# Side-chain swaps in a minibinder against Xylella fastidiosa XF_1567/XF_1672

The target is the uncharacterized protein XF_1567/XF_1672 from Xylella fastidiosa.

Target sequence: MRQTRVEVILPPQGVLQPCEAPELGRVDTVRDLLNQTLGWRFAYEQCAAQVRCVAAWAQAASVGQPWSADGCGEEAE

Starting binder: MSKKEKILKEILEILDEYKKMAKKNKKELDKKEKEVKKAYKEAKKKGTEKSKKNFVKAILEYEDLSEKKFYKKKSYEDELLKKIKELQ

Backbone model:
């Protein structure tokens, strides 16, 4: 999507993808449980990265600044 | 205020609430992770049935918390995506 107006610079399509839960299998062992826990933590961190990208976009849009998705992998806290 | 400006303001408000929630969640998850690591070290060191049982309990609690916090974060992300689509 291309934005050419003073109004709003829309975020790229990738930012609009919903966060996904990890695929879960049977949990028969302690190792399975640990792997499942790590799956949730990984999914949590990927979801956090997406929201940080949305936040960077929203801040730029609120002040009329140009925004680029190239920095969406950066942690800007 | 225009419709697009109102939606952007709503998005910024959701992001503010998300930031507070994420800070709190990170602290809770980090604490639980430390509890699991401590329980693991105790189970390796002592090898007793009680220490092994405590380790399994710590992992179960950590797994449950991790799942709950993921869905909490996802609910915010879902709301944000909905609002962004309203701009389009």
């Amino acid at each position: 999507m291309r934005q050419t107006r003073v109004e709003v610079i829309l975020p790229p399509q990738g930012v609009l993808q919903p966060c996904e839960a990890p695929e879960l299998g049977r949990v028969d062992t302690v190792r399975d449980l640990l792997n499942q826990t790590l799956g949730w933590r990984f999914a949590y961190e990927q979801c956090a990265a997406q929201v940080r990208c949305v936040a960077a976009w929203a801040q730029a849009a609120s002040v009329g600044q140009p925004w680029s998705a190239d920095g969406c992998g950066e942690e800007a806290e | 205020m225009s419709k697009k400006e109102k939606i952007l303001k709503e998005i910024l408000e959701i992001l503010d609430e998300y930031k507070k929630m994420a800070k709190k969640n990170k602290k809770e998850l980090d604490k639980k992770e430390k509890e699991v690591k401590k329980a693991y070290k105790e189970a390796k060191k002592k090898g007793t049935e009680k220490s092994k049982k405590n380790f399994v309990k710590a992992i179960l609690e950590y797994e449950d918390l991790s799942e709950k916090k993921f869905y909490k974060k996802k609910s915010y992300e879902d709301e944000l995506l909905k609002k962004i689509k309203e701009l389009q």

All structures and binding effects here are computed predictions, with no experimental measurements behind them.

## Trial 1

Swapping binder Tyr62 to Ser and Phe70 to Tyr is predicted to be damaging. In the starting design, our first reference, Tyr62 hydrogen-bonds to target Arg41, while Phe70 nestles among target Cys19, Glu20, Ala21, Trp40 and Ala43. The variant cannot be placed reliably, so losing the first ring or burying a hydroxyl on the second are only possible causes.

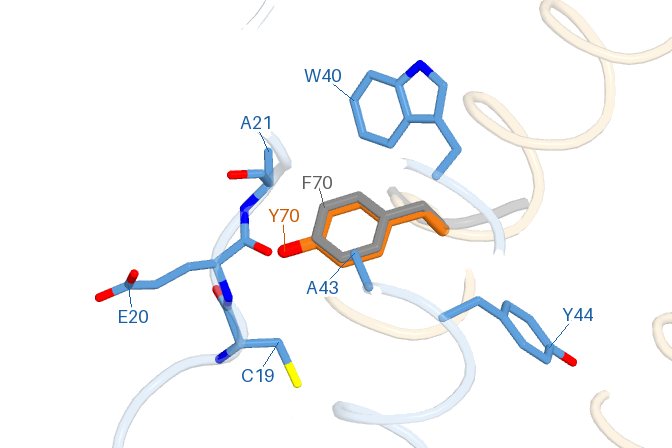
Phe70 to Tyr near target Cys19, Trp40 and Ala43, with the old side chain gray, the new one orange and target residues blue. These views use one predicted model apiece and draw its polar contacts as dashes; a bond that most other predictions lack is treated as absent in the text.

## Trial 2

Lys69 to Met with Gln88 to Val is predicted to be tolerated, leaving the reference unchanged. Methionine lies against target Tyr44 as lysine does, suggesting that this contact needs no charge. At the binder's tip, valine only grazes glutamine's partner, target Leu10.

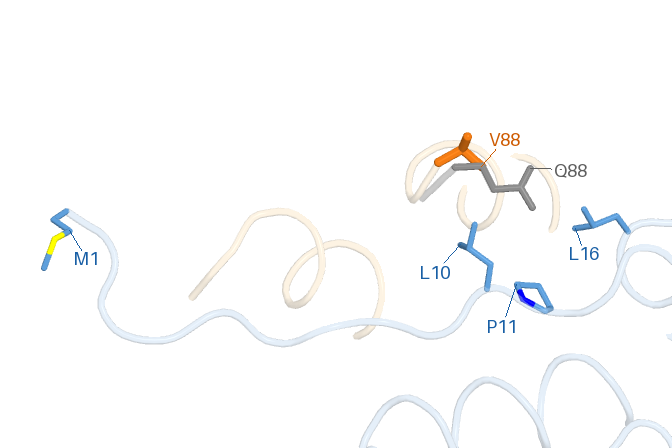
Gln88 to Val beside target Leu10, Pro11 and Leu16.

## Trial 3

Tyr62 to Leu and Glu63 to Ser come out level with the reference in the prediction. Leucine keeps target Thr37 but loses Arg41. Serine retains the hydrogen bond to target Gln36 while giving up Leu33, Thr37 and Trp40. Those contacts seem dispensable here, though new ones elsewhere may compensate.

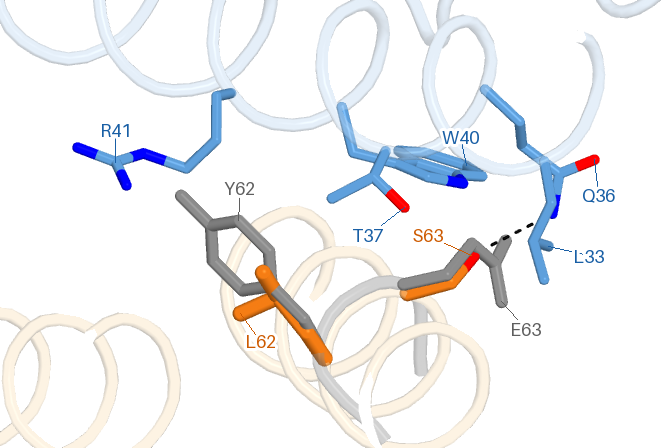
Tyr62 to Leu and Glu63 to Ser with target Gln36, Thr37, Trp40 and Arg41.

## Trial 4

Pairing Tyr62 to Leu with Leu81 to Ile leaves predicted binding about the same. Position 62 again loses target Arg41, and Ile81 holds target Leu16 but lets go of Pro18. Neither swap is kept.

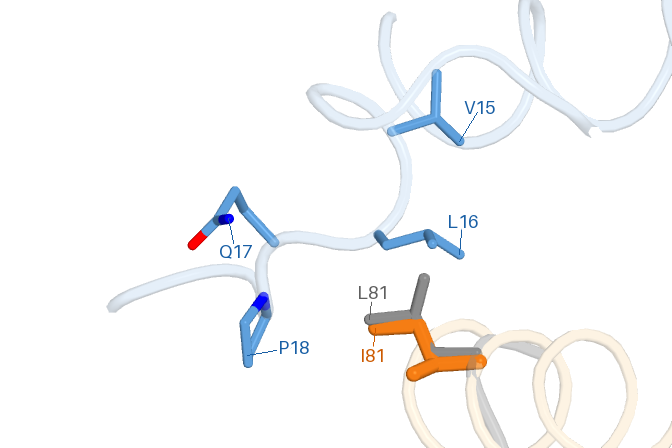
Leu81 to Ile alongside target Leu16, Gln17 and Pro18.

## Trial 5

With Phe70 to Tyr and Leu81 to Ile, the design is predicted to bind worse, and its contacts cannot be read with confidence. Ile81 is tolerated in trial 4, whereas Tyr70 features in both setbacks so far. A reasonable inference is that the pocket beside target Trp40 accommodates a hydroxyl poorly.

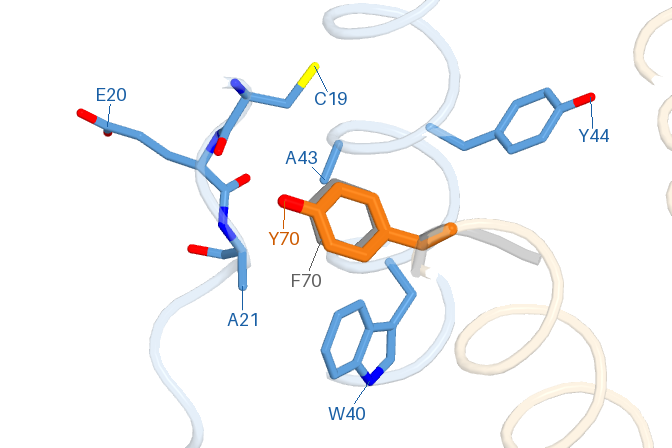
Phe70 to Tyr among target Cys19, Ala21, Trp40 and Ala43.

## Trial 6

Glu63 to Gln plus Gln88 to Lys comes out behind in the prediction. In the reference, Glu63 hydrogen-bonds to target Gln36 and Trp40, and Gln88 touches target Leu10. No dependable arrangement emerges for the variant. Since Ser63 is tolerated in trial 3, losing the negative charge is an insufficient explanation.

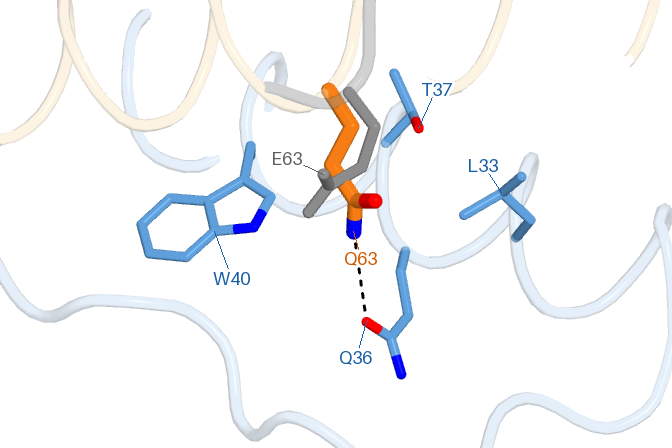
Glu63 to Gln facing target Leu33, Gln36, Thr37 and Trp40.

## Trial 7

Glu67 to Leu and Ile84 to Val are predicted to be tolerated, without displacing the reference. Leucine takes over glutamate's contact with target Trp40. The shorter valine still reaches target Pro11, Leu16 and Trp57 but loses Val54, which binder Leu15 now touches.

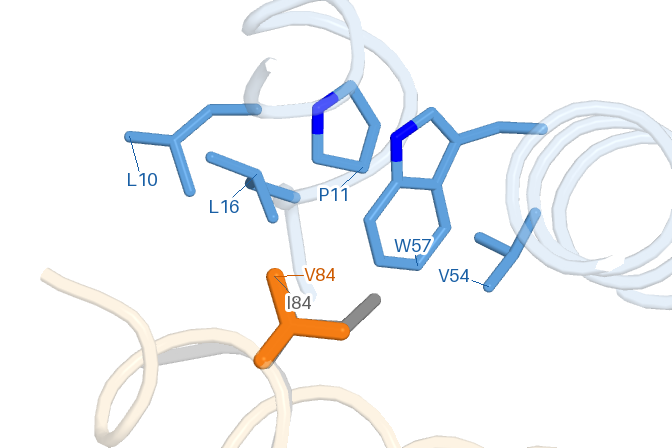
Ile84 to Val with target Pro11, Leu16, Val54 and Trp57.

## Trial 8

Changing Glu33 to Asp and Lys74 to Tyr is predicted to be damaging. Glu33 forms a salt bridge with target Arg41, and Lys74 hydrogen-bonds to the backbone of target Cys19. A shorter acid and a bulky ring could disturb these links, but the variant's placement is too uncertain to tell.

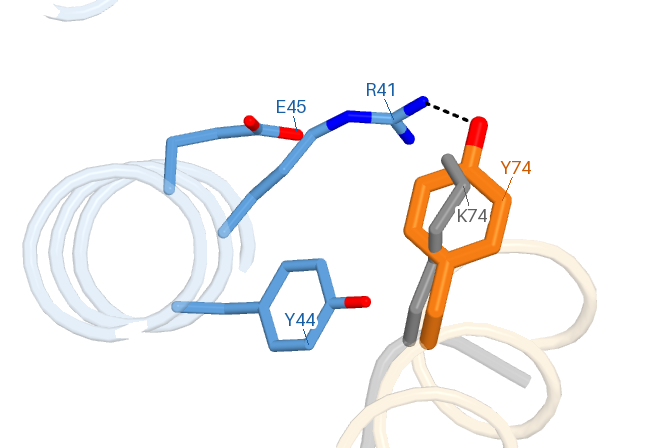
Lys74 to Tyr, with the old binder overlaid on the new pose and target Arg41, Tyr44 and Glu45 drawn.

## Trial 9

Lys73 to Pro and Glu77 to Asn come out far ahead in the prediction, giving a new reference. Pro73 stays against target Tyr44 and Cys47, losing Ala48 and the hydrogen bond to Tyr44. Asn77 bonds to the target backbone at Gln17, where glutamate uses Cys19, and binder Asp30 gains a salt bridge to target Arg41.

Proline usually strains a helix, so the gain is surprising. Removing charges from a largely nonpolar patch may help, but neither swap is isolated.

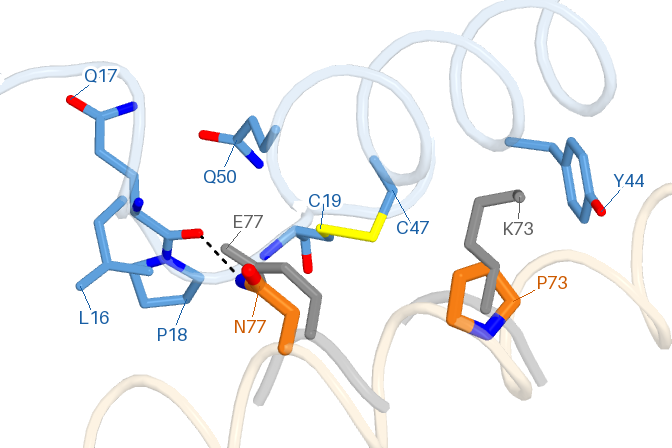
Lys73 to Pro and Glu77 to Asn near target Gln17, Cys19, Tyr44 and Cys47.

## Trial 10

A variant with Ser66 to Leu and Phe70 to Glu is predicted to bind far worse. Leu66 extends serine's contact with target Trp40 to Arg41 and Tyr44, but Glu70 makes no lasting contact. Losing the ring from its pocket is the likely cost, though leucine's bulk may also shift the binder.

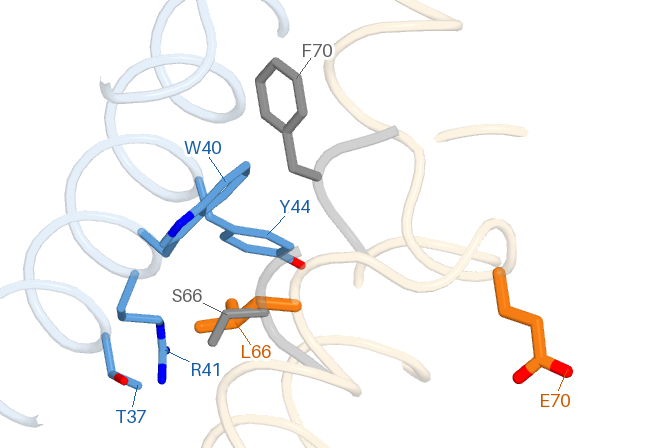
Ser66 to Leu and Phe70 to Glu, with the old binder overlaid on the new pose, near target Trp40, Arg41 and Tyr44.

## Trial 11

Asn77 to Met with Leu81 to Ile is predicted to be strongly advantageous, and both enter the reference. Met77 trades a backbone hydrogen bond for packing against target Leu16, Cys19, Gln50, Val51 and Val54. Ile81 adds target Gln17 to Leu16 and Pro18. A flexible hydrophobic chain filling the space between the target's loop and helix plausibly explains the gain, although Ile81 may share the credit.

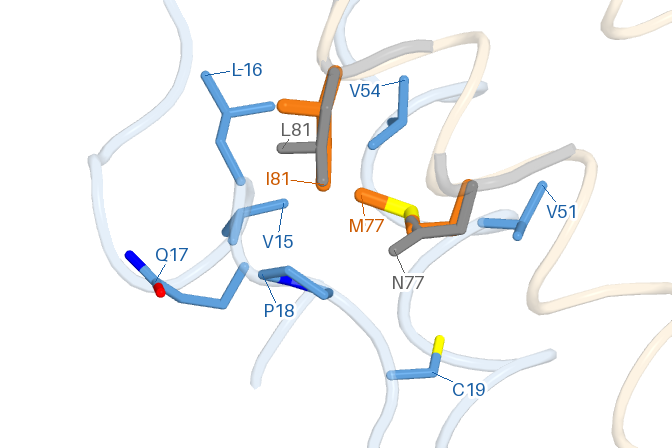
Asn77 to Met and Leu81 to Ile with target Leu16, Pro18, Val51 and Val54.

## Trial 12

Leu8 to Met and Leu12 to Phe, on the binder's first helix, make little predicted difference and are not kept. Met8 gains target Val8 but loses Ala61 and Ser62, while Phe12 reaches beyond target Ala58 to Gln59 and Ser62. The packing seems merely redistributed.

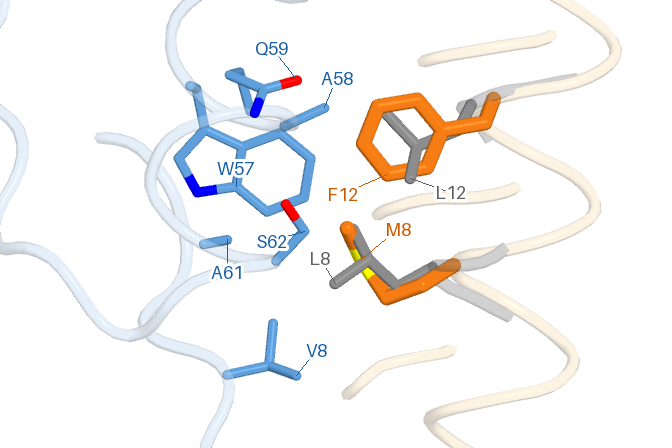
Leu8 to Met and Leu12 to Phe near target Val8, Trp57, Ala58 and Ser62.

## Trial 13

With Tyr71 to Lys and Pro73 to Thr, the design is predicted to bind better and becomes the reference. Lys71 gives up tyrosine's contact with target Trp40. Thr73 keeps target Tyr44 and Cys47, which binder Phe70 now reaches too. Replacing proline may relax the helix and seat that ring better, but the two swaps cannot be separated.

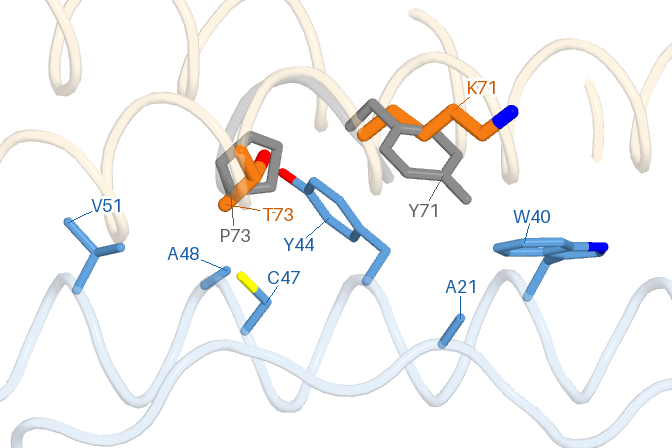
Tyr71 to Lys and Pro73 to Thr with target Trp40, Tyr44 and Cys47.

## Trial 14

Tyr62 to Leu and Ile81 to Leu come out behind in the prediction. Leu62 loses the packing and hydrogen bond with target Arg41, and Leu81 loses target Gln17. Because Leu62 is tolerated in trials 3 and 4, any cost it carries apparently depends on the surrounding sequence.

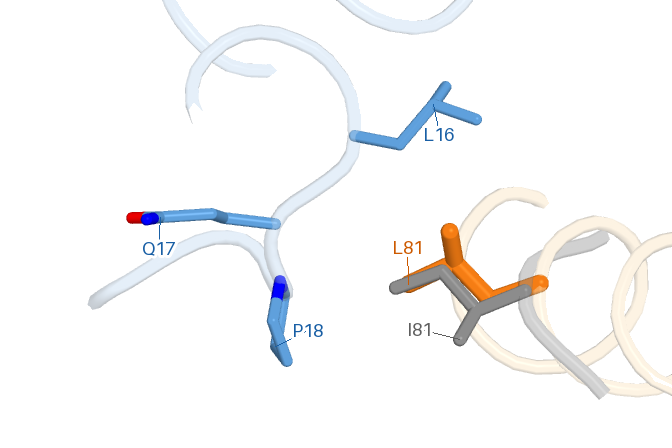
Ile81 to Leu beside target Leu16, Gln17 and Pro18.

## Trial 15

Lys74 to Arg with Ile81 to Leu is predicted to be neutral, so the reference stands. Arg74 still touches target Cys19, and Leu81 this time retains target Leu16, Gln17 and Pro18. That points toward Leu62, or its pairing with Leu81, as the liability in trial 14.

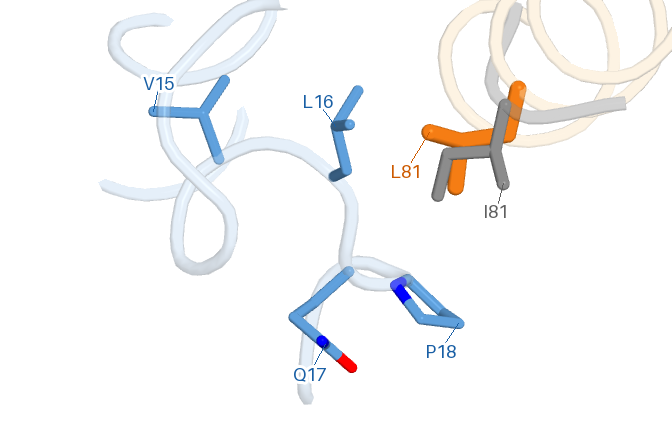
Ile81 to Leu along target Val15 through Pro18.

## Trial 16

Swapping Met77 to His and Leu80 to Trp is predicted to be severely damaging. Histidine hydrogen-bonds to target Gln50 and the backbone of Val15 and Gln17, but loses Val54. Where Leu80 only brushes the target, tryptophan presses against its Val15, Leu16 and Val54, and binder Ile81 loses target Gln17 and Pro18. The new bonds may not repay the lost methionine packing, or tryptophan may crowd the loop.

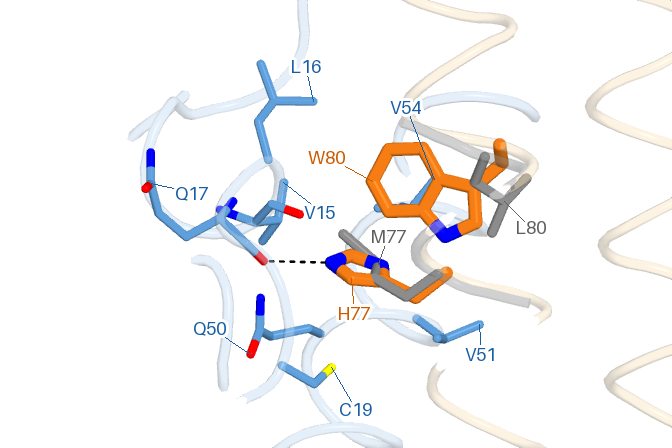
Met77 to His and Leu80 to Trp among target Val15, Gln17, Gln50 and Val54.

## Trial 17

Lys74 to Ala and Leu87 to Glu are predicted to be tolerated, but are not carried forward. Alanine still touches target Cys19, while Glu87 abandons target Leu10 and Trp57. A new salt bridge from binder Glu5 to target Arg2 may offset that loss.

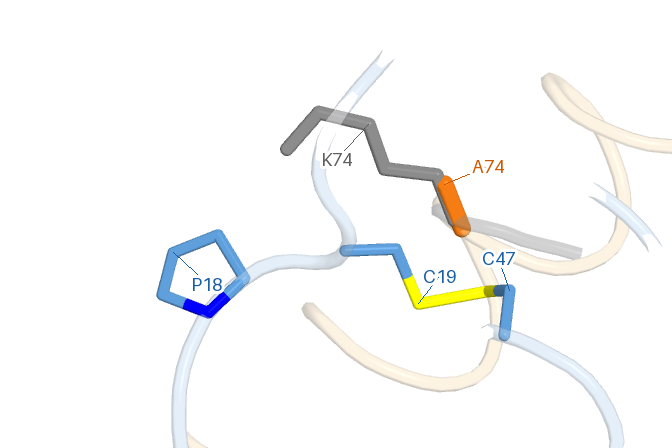
Lys74 to Ala near target Pro18, Cys19 and Cys47.

## The final design and what the target wants

The best design comes from trial 13: MSKKEKILKEILEILDEYKKMAKKNKKELDKKEKEVKKAYKEAKKKGTEKSKKNFVKAILEYEDLSEKKFKKTKSYMDELIKKIKELQ

It carries Tyr71 to Lys, Lys73 to Thr, Glu77 to Met and Leu81 to Ile. It is predicted to bind far better than the start, with a confidently modelled interface.

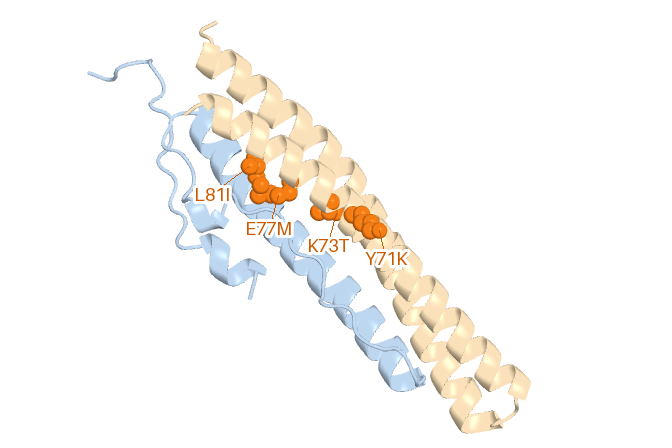
The final complex, with the target pale blue, the binder pale orange and side chains that differ from the start as orange spheres.

The predictions favor a largely nonpolar center on the binder's second helix: phenylalanine at 70 beside target Trp40, compact, uncharged threonine at 73 against target Tyr44 and Cys47, and methionine at 77 reaching target Val51 and Val54. Aliphatic side chains at 81 and 84 cover the target loop around Leu16, while binder Leu8 and Ile11 rest on target Trp57. At the polar flank, binder Asp30, Glu33 and Tyr62 engage target Arg41 and look worth retaining.

Binder positions 67, 69 and 87 appear more forgiving. Since the swaps come in pairs, individual preferences remain inferences, but the predictions argue against tyrosine or glutamate at 70, and against combining His77 with Trp80, Asp33 with Tyr74, or Gln63 with Lys88.